# Mutating a nanobody against a cryptophyte ADF-H domain

A methionine on a helix of the target, an ADF-H domain-containing protein from Cryptophyceae, lay surrounded by side chains of the starting nanobody. All structures and changes in binding described here were predicted, not measured.

Target sequence: MASGVGVADDCVSVFNDLKLKHSMKYIVYNMNDKMTEIQVMKTGGKEATYEEFLKELPENDCRYGVFDVEYTDPKTKASRNKIAFFIWCPDTAKVRTKMIFASSKDELKKRLVGIACEVQGSDAGDVALETVVDRLQQI

Starting nanobody: QVQLQESGGGLVQPGGSLRLSCAASGSDIRFYFMGWYRQPPGKQREWVATILTDGTLWYADSVKGRFAISRDNAKNTVYLQMNDLKPEDTAVYYCNAFRGLEDSWGQGTQVTVSS

Here is the predicted structure of the unmutated complex.
């Protein structure tokens, strides 16, 4: 265990609902006040947009997220979905918070089976939809 | 509760080097984020470098390429190798051990970089 931070049980069950039931487009995770446990902070429903997800990424604090990204395969014109995992640590977040999020990432991510790619973001350019779609198309 | 004692500070000319030590007792440093902070004259304390529990090294931009943090688990000691020192590196340097609710600090050691 790299950081000693736990993962609340619903982090995995809510993710499995997103993955298997297609009941929501995104999940945002934060930590409890004592920074000892990762928890679900918010979910976005089935009609949530990527722009709504980005509004949940604050300029001065850290988050994890997942988003069920839909895109069109340019050759086949088929719709595809892949789940992207986000670690959001902007430059203006407290350094200790960024370190805790960085060291706890793998503990959460390893329990979220089916993540297609990881996006590390510190500013809007890092998490722009086209950047994420480009990453997903390369796998 | 971990207890921390810094040593190795002193007066050095610009371009010189110093090695700071932070001896820990009471707990095993492997389970802490071990870090160095500094307080320049008349300024707020600022972060310098941290070694995370998994050994990953983080540095403030102002010291990257010049400072190196390391640890010796057998001696329960953390080091800060400071090279190419500049007048703006003048500060009291503090060792820090952080784990969940525990946030422990040493008494500090003065580093003065002056021509």
């Amino acid at each position: 265990m790299a950081s000693g931070v736990g993962v609340a049980d619903d982090c995995v069950s809510v993710f499995n609902d997103l993955k298997l039931k297609h009941s929501m487009k995104y999940i945002v995770y934060n930590m409890n006040d004592k920074m000892t446990e990762i928890q679900v902070m918010k979910t976005g429903g089935k009609e949530a947009t990527y722009e709504e997800f980005l509004k949940e990424l604050p300029e001065n604090d850290c988050r994890y997220g997942v988003f069920d990204v839909e895109y069109t395969d340019p050759k086949t014109k088929a719709s595809r979905n892949k789940i992207a995992f986000f670690i959001w640590c902007p430059d203006t977040a407290k350094v200790r918070t960024k370190m805790i999020f960085a060291s706890s990432k793998d503990e959460l991510k390893k329990r979220l089976v089916g993540i297609a790619c990881e996006v590390q973001g510190s500013d809007a350019g890092d998490v722009a939809l086209e950047t994420v779609v480009d990453r997903l198309q390369q796998i | 509760q971990v207890q921390l004692q810094e040593s190795g500070g002193g007066l050095v000319q610009p371009g010189g080097s110093l090695r700071l030590s932070c001896a820990a007792s009471g707990s095993d440093i492997r389970f802490y984020f071990m870090g160095w902070y500094r307080q320049p004259p008349g300024k707020q304390r600022e972060w310098v470098a941290t070694i995370l529990t998994d050994g990953t090294l983080w540095y403030a931009d102002s010291v990257k390429g010049r400072f190196a943090i390391s640890r010796d688990n057998a001696k329960n000691t953390v080091y800060l190798q400071m090279n190419d020192l500049k007048p703006e590196d003048t500060a009291v340097y503090y060792c820090n051990a952080f784990r969940g609710l525990e946030d422990s600090w040493g008494q500090g050691t003065q580093v003065t970089v002056s021509s």

Residues are numbered sequentially along each chain, without an antibody numbering scheme. The methionine was target M99, flanked by V95, R96, K98, I100, A102 and S103, with the target's N-terminus and its K34–T36 loop nearby. Each candidate was made from the running best and compared with it, and its mutations were kept only if it scored better.

## D54→I + W58→L

In the binder's CDR2, D54 had no steady contact, whereas W58 lay against target K98, M99 and A102. Modeling suggested that, upon these mutations, the binder lost much of its affinity. No reliable pose emerged. Leucine probably could not cover the same surface as the broad indole ring, although D54→I may have contributed.

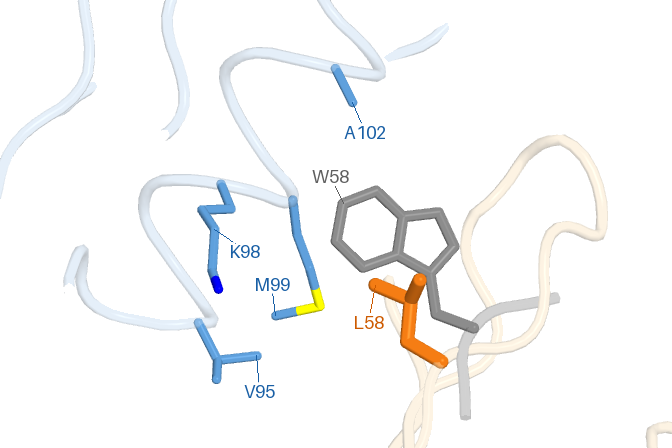
W58→L beside target V95, K98, M99 and A102, with the old side chain gray, the new one orange and target residues blue. Dashes in these pictures mark polar contacts in a single prediction; the text goes by what most predictions agree on, which may be fewer bonds.

## F31→I + T53→V

Binder F31, in CDR1, made no steady contact, and T53, in CDR2, hydrogen-bonded to the backbone of target A2. Following these mutations, the complex was predicted to be more stable, and this candidate became the running best.

I31 likewise lacked a steady partner, but V53 packed against target A2 and S3, and binder F98 gained contact with target M99. Valine has threonine's shape with a methyl replacing the hydroxyl, so nonpolar packing may have outweighed the lost hydrogen bond. Neither mutation was tested alone.

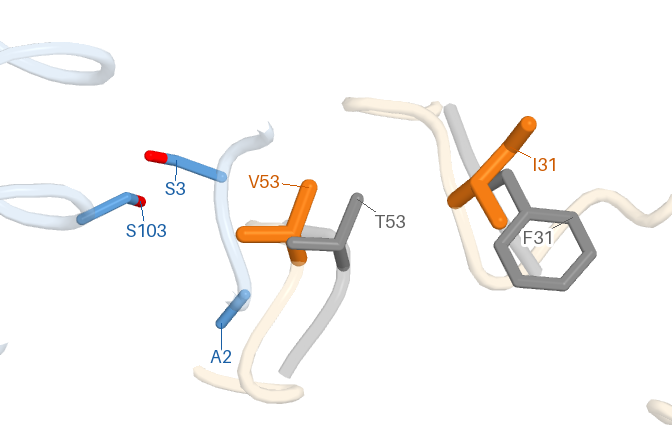
T53→V and F31→I with target A2, S3 and S103.

## F33→L

The ring of F33, in the binder's CDR1, rested on target M99, I100 and S103. Following the mutation, predicted binding was greatly reduced. L33 retained only I100, and binder F98 lost its contact with M99. The smaller side chain apparently could not span this stretch of helix.

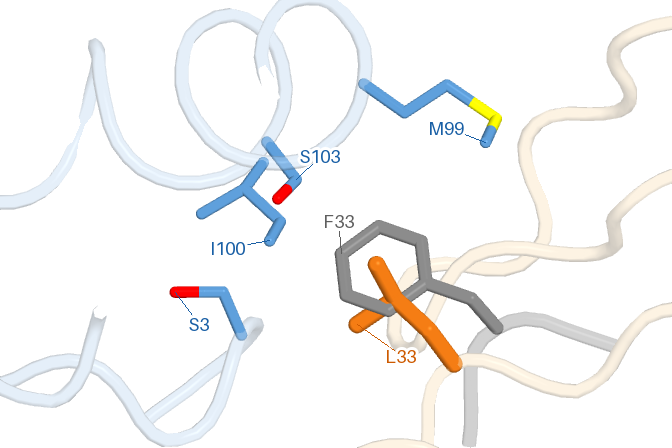
F33→L with target S3, M99, I100 and S103.

## T50→D + F98→V

Binder T50 (CDR2) touched target M99, while F98 (CDR3) packed against target R96, M99 and I100. The predicted effect on binding, judged against the running best, was a large reduction. The candidate could not be placed with confidence. Burying a carboxylate beside methionine and removing an aromatic ring could each have been costly.

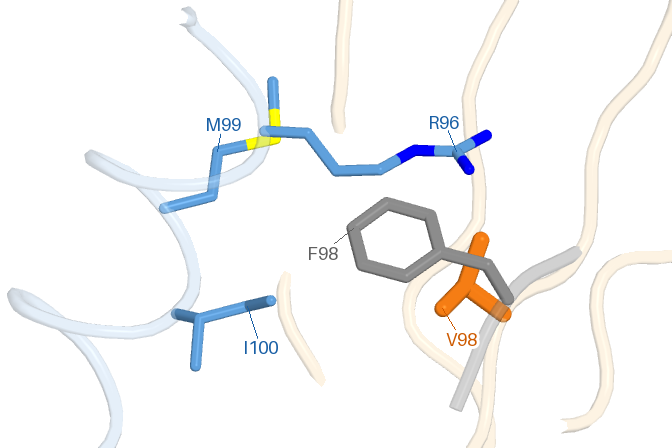
F98→V laid onto the earlier design's pose, with target R96, M99 and I100.

## F33→I

Isoleucine replaced the binder ring that covered target M99, I100 and S103. Modeling suggested that the binder lost affinity as a result. I33 held M99 and S103 but missed I100; binder R99 gained target G4, while V53 lost target S3. Like leucine, isoleucine seemed to cover only part of the ring's footprint.

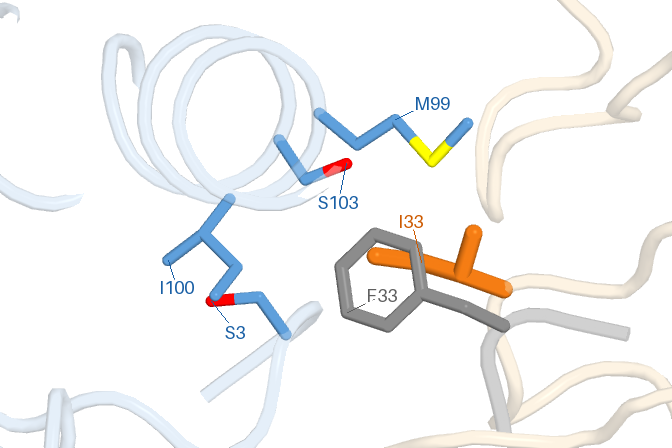
F33→I with target S3, M99, I100 and S103.

## G100→L

G100, in the binder's CDR3, only grazed target T36. Following the mutation, the modeled complex was more stable, and the candidate became the running best.

L100 packed against target G4, V5 and T36. Binder V53 also reached target M1, and binder R99 formed a hydrogen bond to the backbone of target S3. Leucine probably filled space that glycine left empty between the two target loops, and may have helped hold the N-terminus against the nanobody.

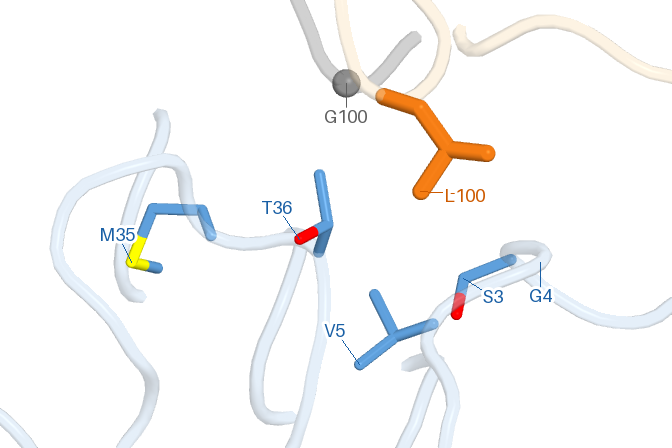
G100→L with target S3, G4, V5, M35 and T36.

## L101→I + D103→Y

In the binder's CDR3, L101 lay against target K34 and T36, and D103 formed a salt bridge with target R96. Following these mutations, computed binding was sharply reduced.

I101 merely brushed K34, and Y103 found no steady partner. Binder N96 lost its hydrogen bond to R96, and contacts with target M1 and S3 were lost too. Removing the arginine's countercharge was a plausible cause, although isoleucine's earlier branching may also have spoiled the fit.

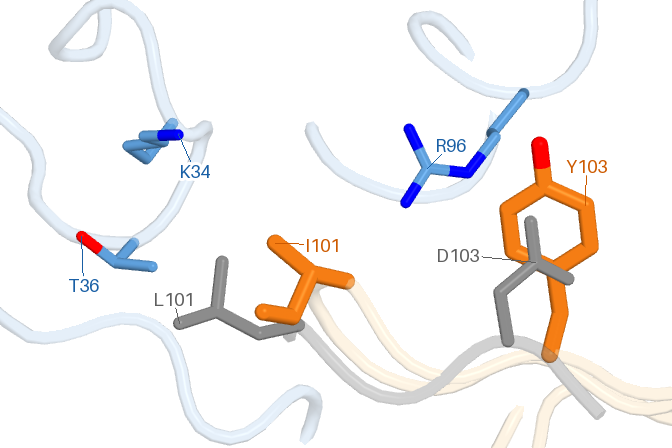
L101→I and D103→Y with target K34, T36 and R96.

## T50→W + F98→Y

Binder T50 and F98 both touched target M99, with F98 also covering R96 and I100. Against the running best, the expected effect was a large reduction in binding. No dependable pose was found. Tryptophan's bulk or tyrosine's hydroxyl may have crowded the methionine, but their effects could not be separated.

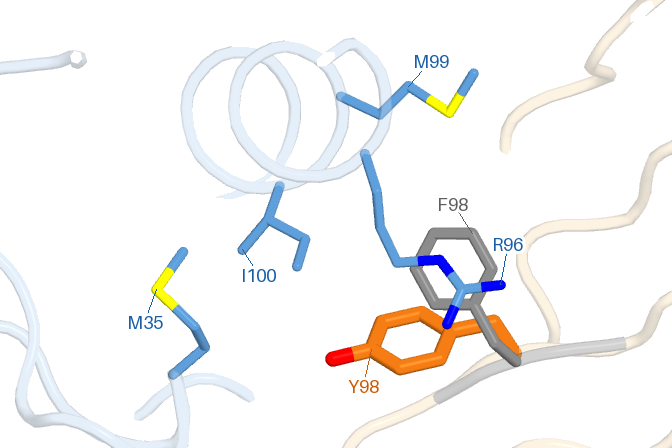
F98→Y laid onto the earlier design's pose, with target M35, R96, M99 and I100.

## L52→D + W58→F

In the binder's CDR2, L52 lightly touched target M99, A102 and S103, while W58 packed against K98, M99 and A102. Modeling suggested a severe loss of affinity upon these mutations. The binding geometry became uncertain. The pair put a charge beside a largely nonpolar surface and shrank the ring covering it, and either could have been responsible.

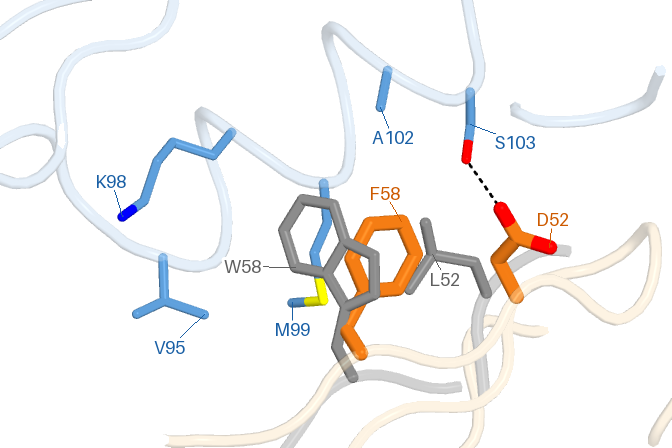
W58→F and L52→D with target V95, K98, M99, A102 and S103.

## I31→L + W58→F

Binder I31 only skimmed target M1, whereas W58 covered target K98, M99 and A102. Following the mutations, the complex was predicted to be far less stable. Again there was no reliable pose. Since I31→L was conservative and peripheral, suspicion fell on the loss of tryptophan, though that change was never isolated.

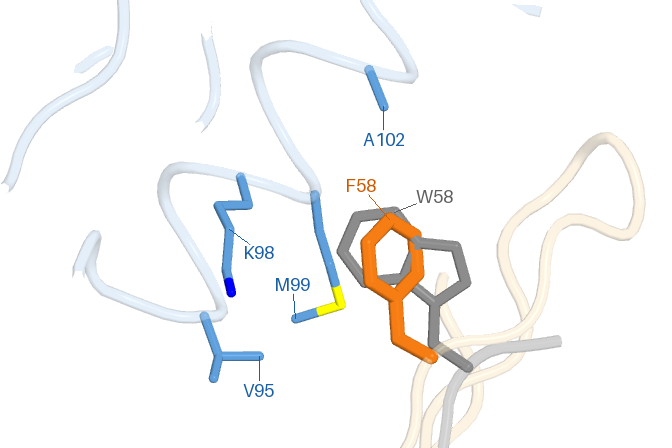
W58→F with target V95, K98, M99 and A102.

## F33→R

In the running best, binder F33 contacted target S3 as well as M99, I100 and S103. Following its replacement by arginine, predicted binding was greatly reduced. No pose could be assigned with confidence. A flexible, charged side chain was presumably ill suited to burial against methionine and isoleucine.

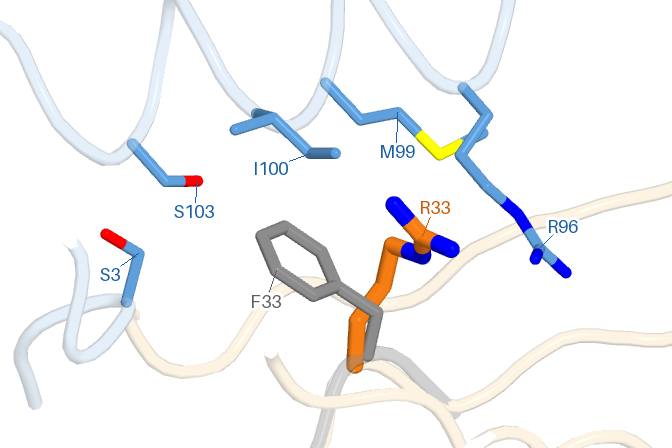
F33→R laid onto the earlier design's pose, with target S3, R96, M99, I100 and S103.

## F33→Y + L101→F

Binder F33 bridged target S3 and the helix around M99, while L101 rested on target K34 and T36. The computed effect of enlarging both was a steep reduction in binding relative to the running best. The model gave no trustworthy pose, so any crowding at either site remained conjecture.

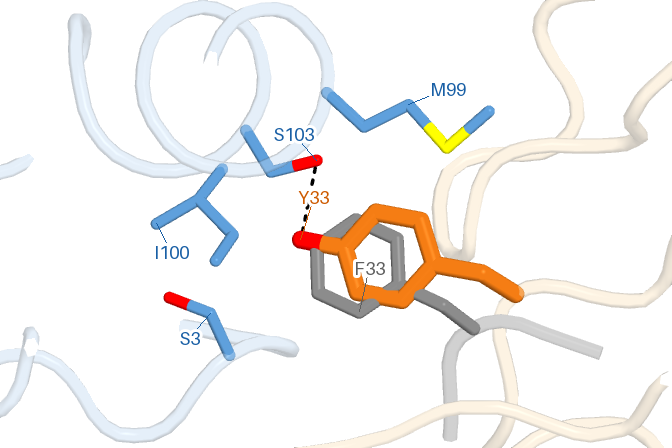
F33→Y with target S3, M99, I100 and S103.

## F33→Y

This mutation alone added a hydroxyl to the binder ring touching target S3, M99, I100 and S103. Modeling suggested that the binder lost affinity.

Y33 kept the helix contacts but not S3. Binder Y37 gained a hydrogen bond to target R96 and L52 packed against M99, but V53 lost target M1, and binder R99 lost its bonds to the backbone of A2 and S3. The hydroxyl may have displaced the target's N-terminus. The larger predicted loss in the preceding candidate implied that L101→F had added a penalty.

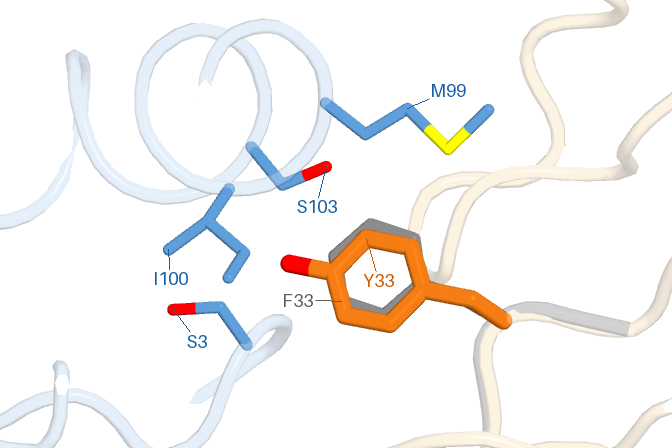
F33→Y with target S3, M99, I100 and S103.

## R30→G + L100→Y

R30, in the binder's CDR1, grazed target M1, and L100 packed against target G4, V5 and T36. Following these mutations, the modeled complex was much less stable.

G30 had no steady contact, and Y100 kept G4 and T36 but missed V5. Binder L52 gained target M99, while binder W47, V53 and W58 lost target M99, A2 and A102, respectively. Tyrosine may have been too large to seat like leucine, or glycine may have loosened CDR1.

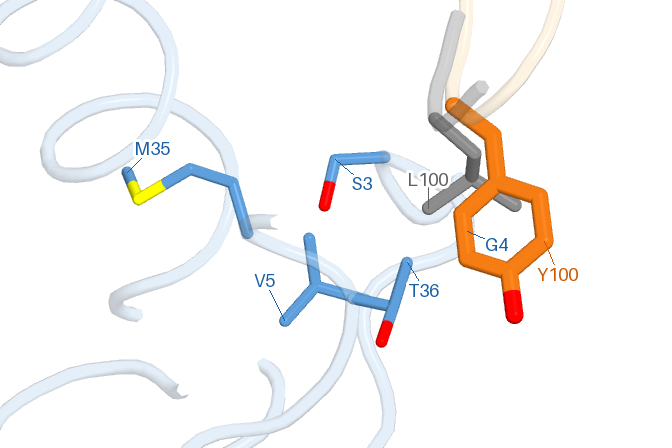
L100→Y with target S3, G4, V5, M35 and T36.

## F33→L + V53→N

Binder F33 touched target S3, M99, I100 and S103, and V53 lay along target M1, A2 and S3. Following the mutations, expected binding was greatly reduced.

L33 retained only M99, and N53 only A2. Among other shifts, binder Y37 replaced N96 in hydrogen-bonding to target R96, and binder D54 approached the like-charged target D106. F33→L had already scored very poorly alone, so asparagine's share was unclear.

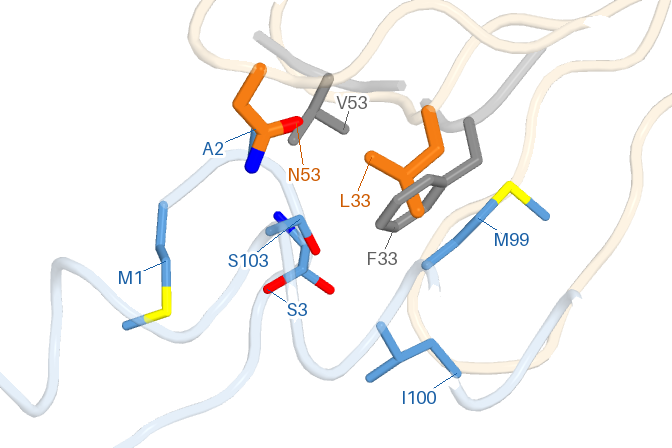
V53→N and F33→L with target M1, A2, S3, M99, I100 and S103.

## L52→Q

Binder L52 made only glancing contact with target M99, A102 and S103. The predicted effect of glutamine, judged against the running best, was a large reduction in binding.

Q52 still brushed M99 and S103. Binder Y37 gained a bond to target R96, but W47 lost target M99, and binder R99 lost its backbone bonds to target A2 and S3. The direct contacts hardly explained so large an effect; leucine may have supported its neighbors in a way that polar residues could not.

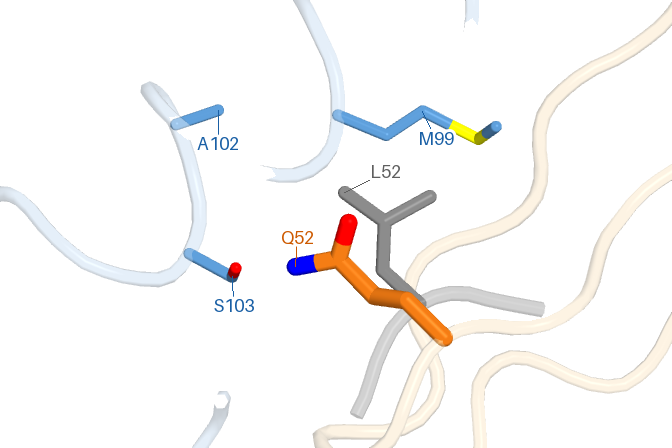
L52→Q with target M99, A102 and S103.

## V53→N + L100→G

Binder V53 covered target M1, A2 and S3, and L100 covered target G4, V5 and T36. Modeling suggested that, upon these mutations, the binder lost much of its affinity.

N53 hydrogen-bonded to the backbone of A2, while G100 only grazed target K34 and T36. Binder L52 gained target M99, but W47 and F98 lost it, and binder R99 lost its bond to A2. One new hydrogen bond apparently could not compensate for the packing surrendered at both positions.

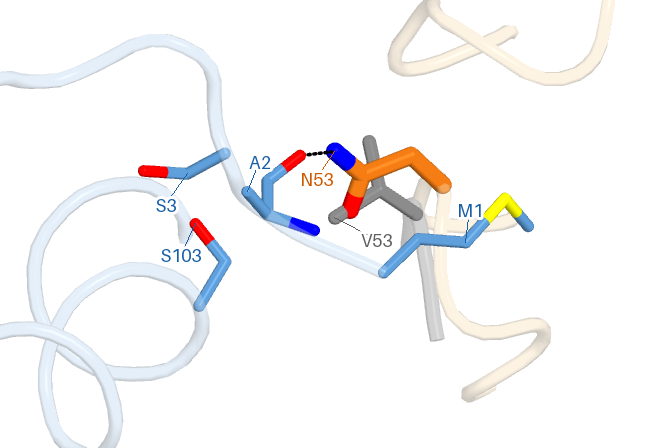
V53→N with target M1, A2, S3 and S103.

## The final design and the target's preferences

The best design carried F31→I + T53→V + G100→L. Its predicted binding was far better than that of the starting nanobody, and its interface was modeled with confidence.

Final nanobody: QVQLQESGGGLVQPGGSLRLSCAASGSDIRIYFMGWYRQPPGKQREWVATILVDGTLWYADSVKGRFAISRDNAKNTVYLQMNDLKPEDTAVYYCNAFRLLEDSWGQGTQVTVSS

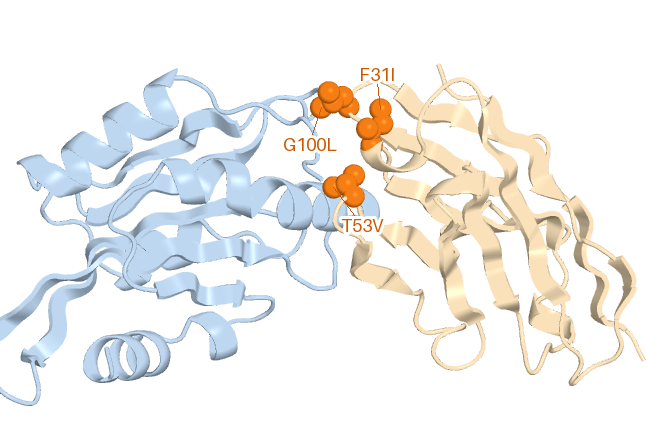
The whole final complex, with the target pale blue, the binder pale orange and side chains that differ from the start as orange spheres.

The predictions favored a largely nonpolar enclosure for target M99, formed by binder F33, W47, T50, W58 and F98, with L52 at its edge. Phenylalanine outscored leucine, isoleucine, arginine and tyrosine at position 33, and leucine outscored glutamine at 52. Keeping T50, W58 and F98 also appeared preferable, although they were changed only in paired mutations.

Along the target's N-terminus and K34–T36 loop, the models favored aliphatic binder side chains: valine at 53 and leucine at 100 and 101, with the clearest evidence at 100. Polar contacts complemented this packing, as binder R99 bonded to the backbone of target A2 and S3, and binder N96 and D103 engaged target R96. The predictions argued against shrinking the aromatic rings, adding charge or bulk around the methionine, placing larger rings at binder positions 100 and 101, and removing the arginine's acidic partner.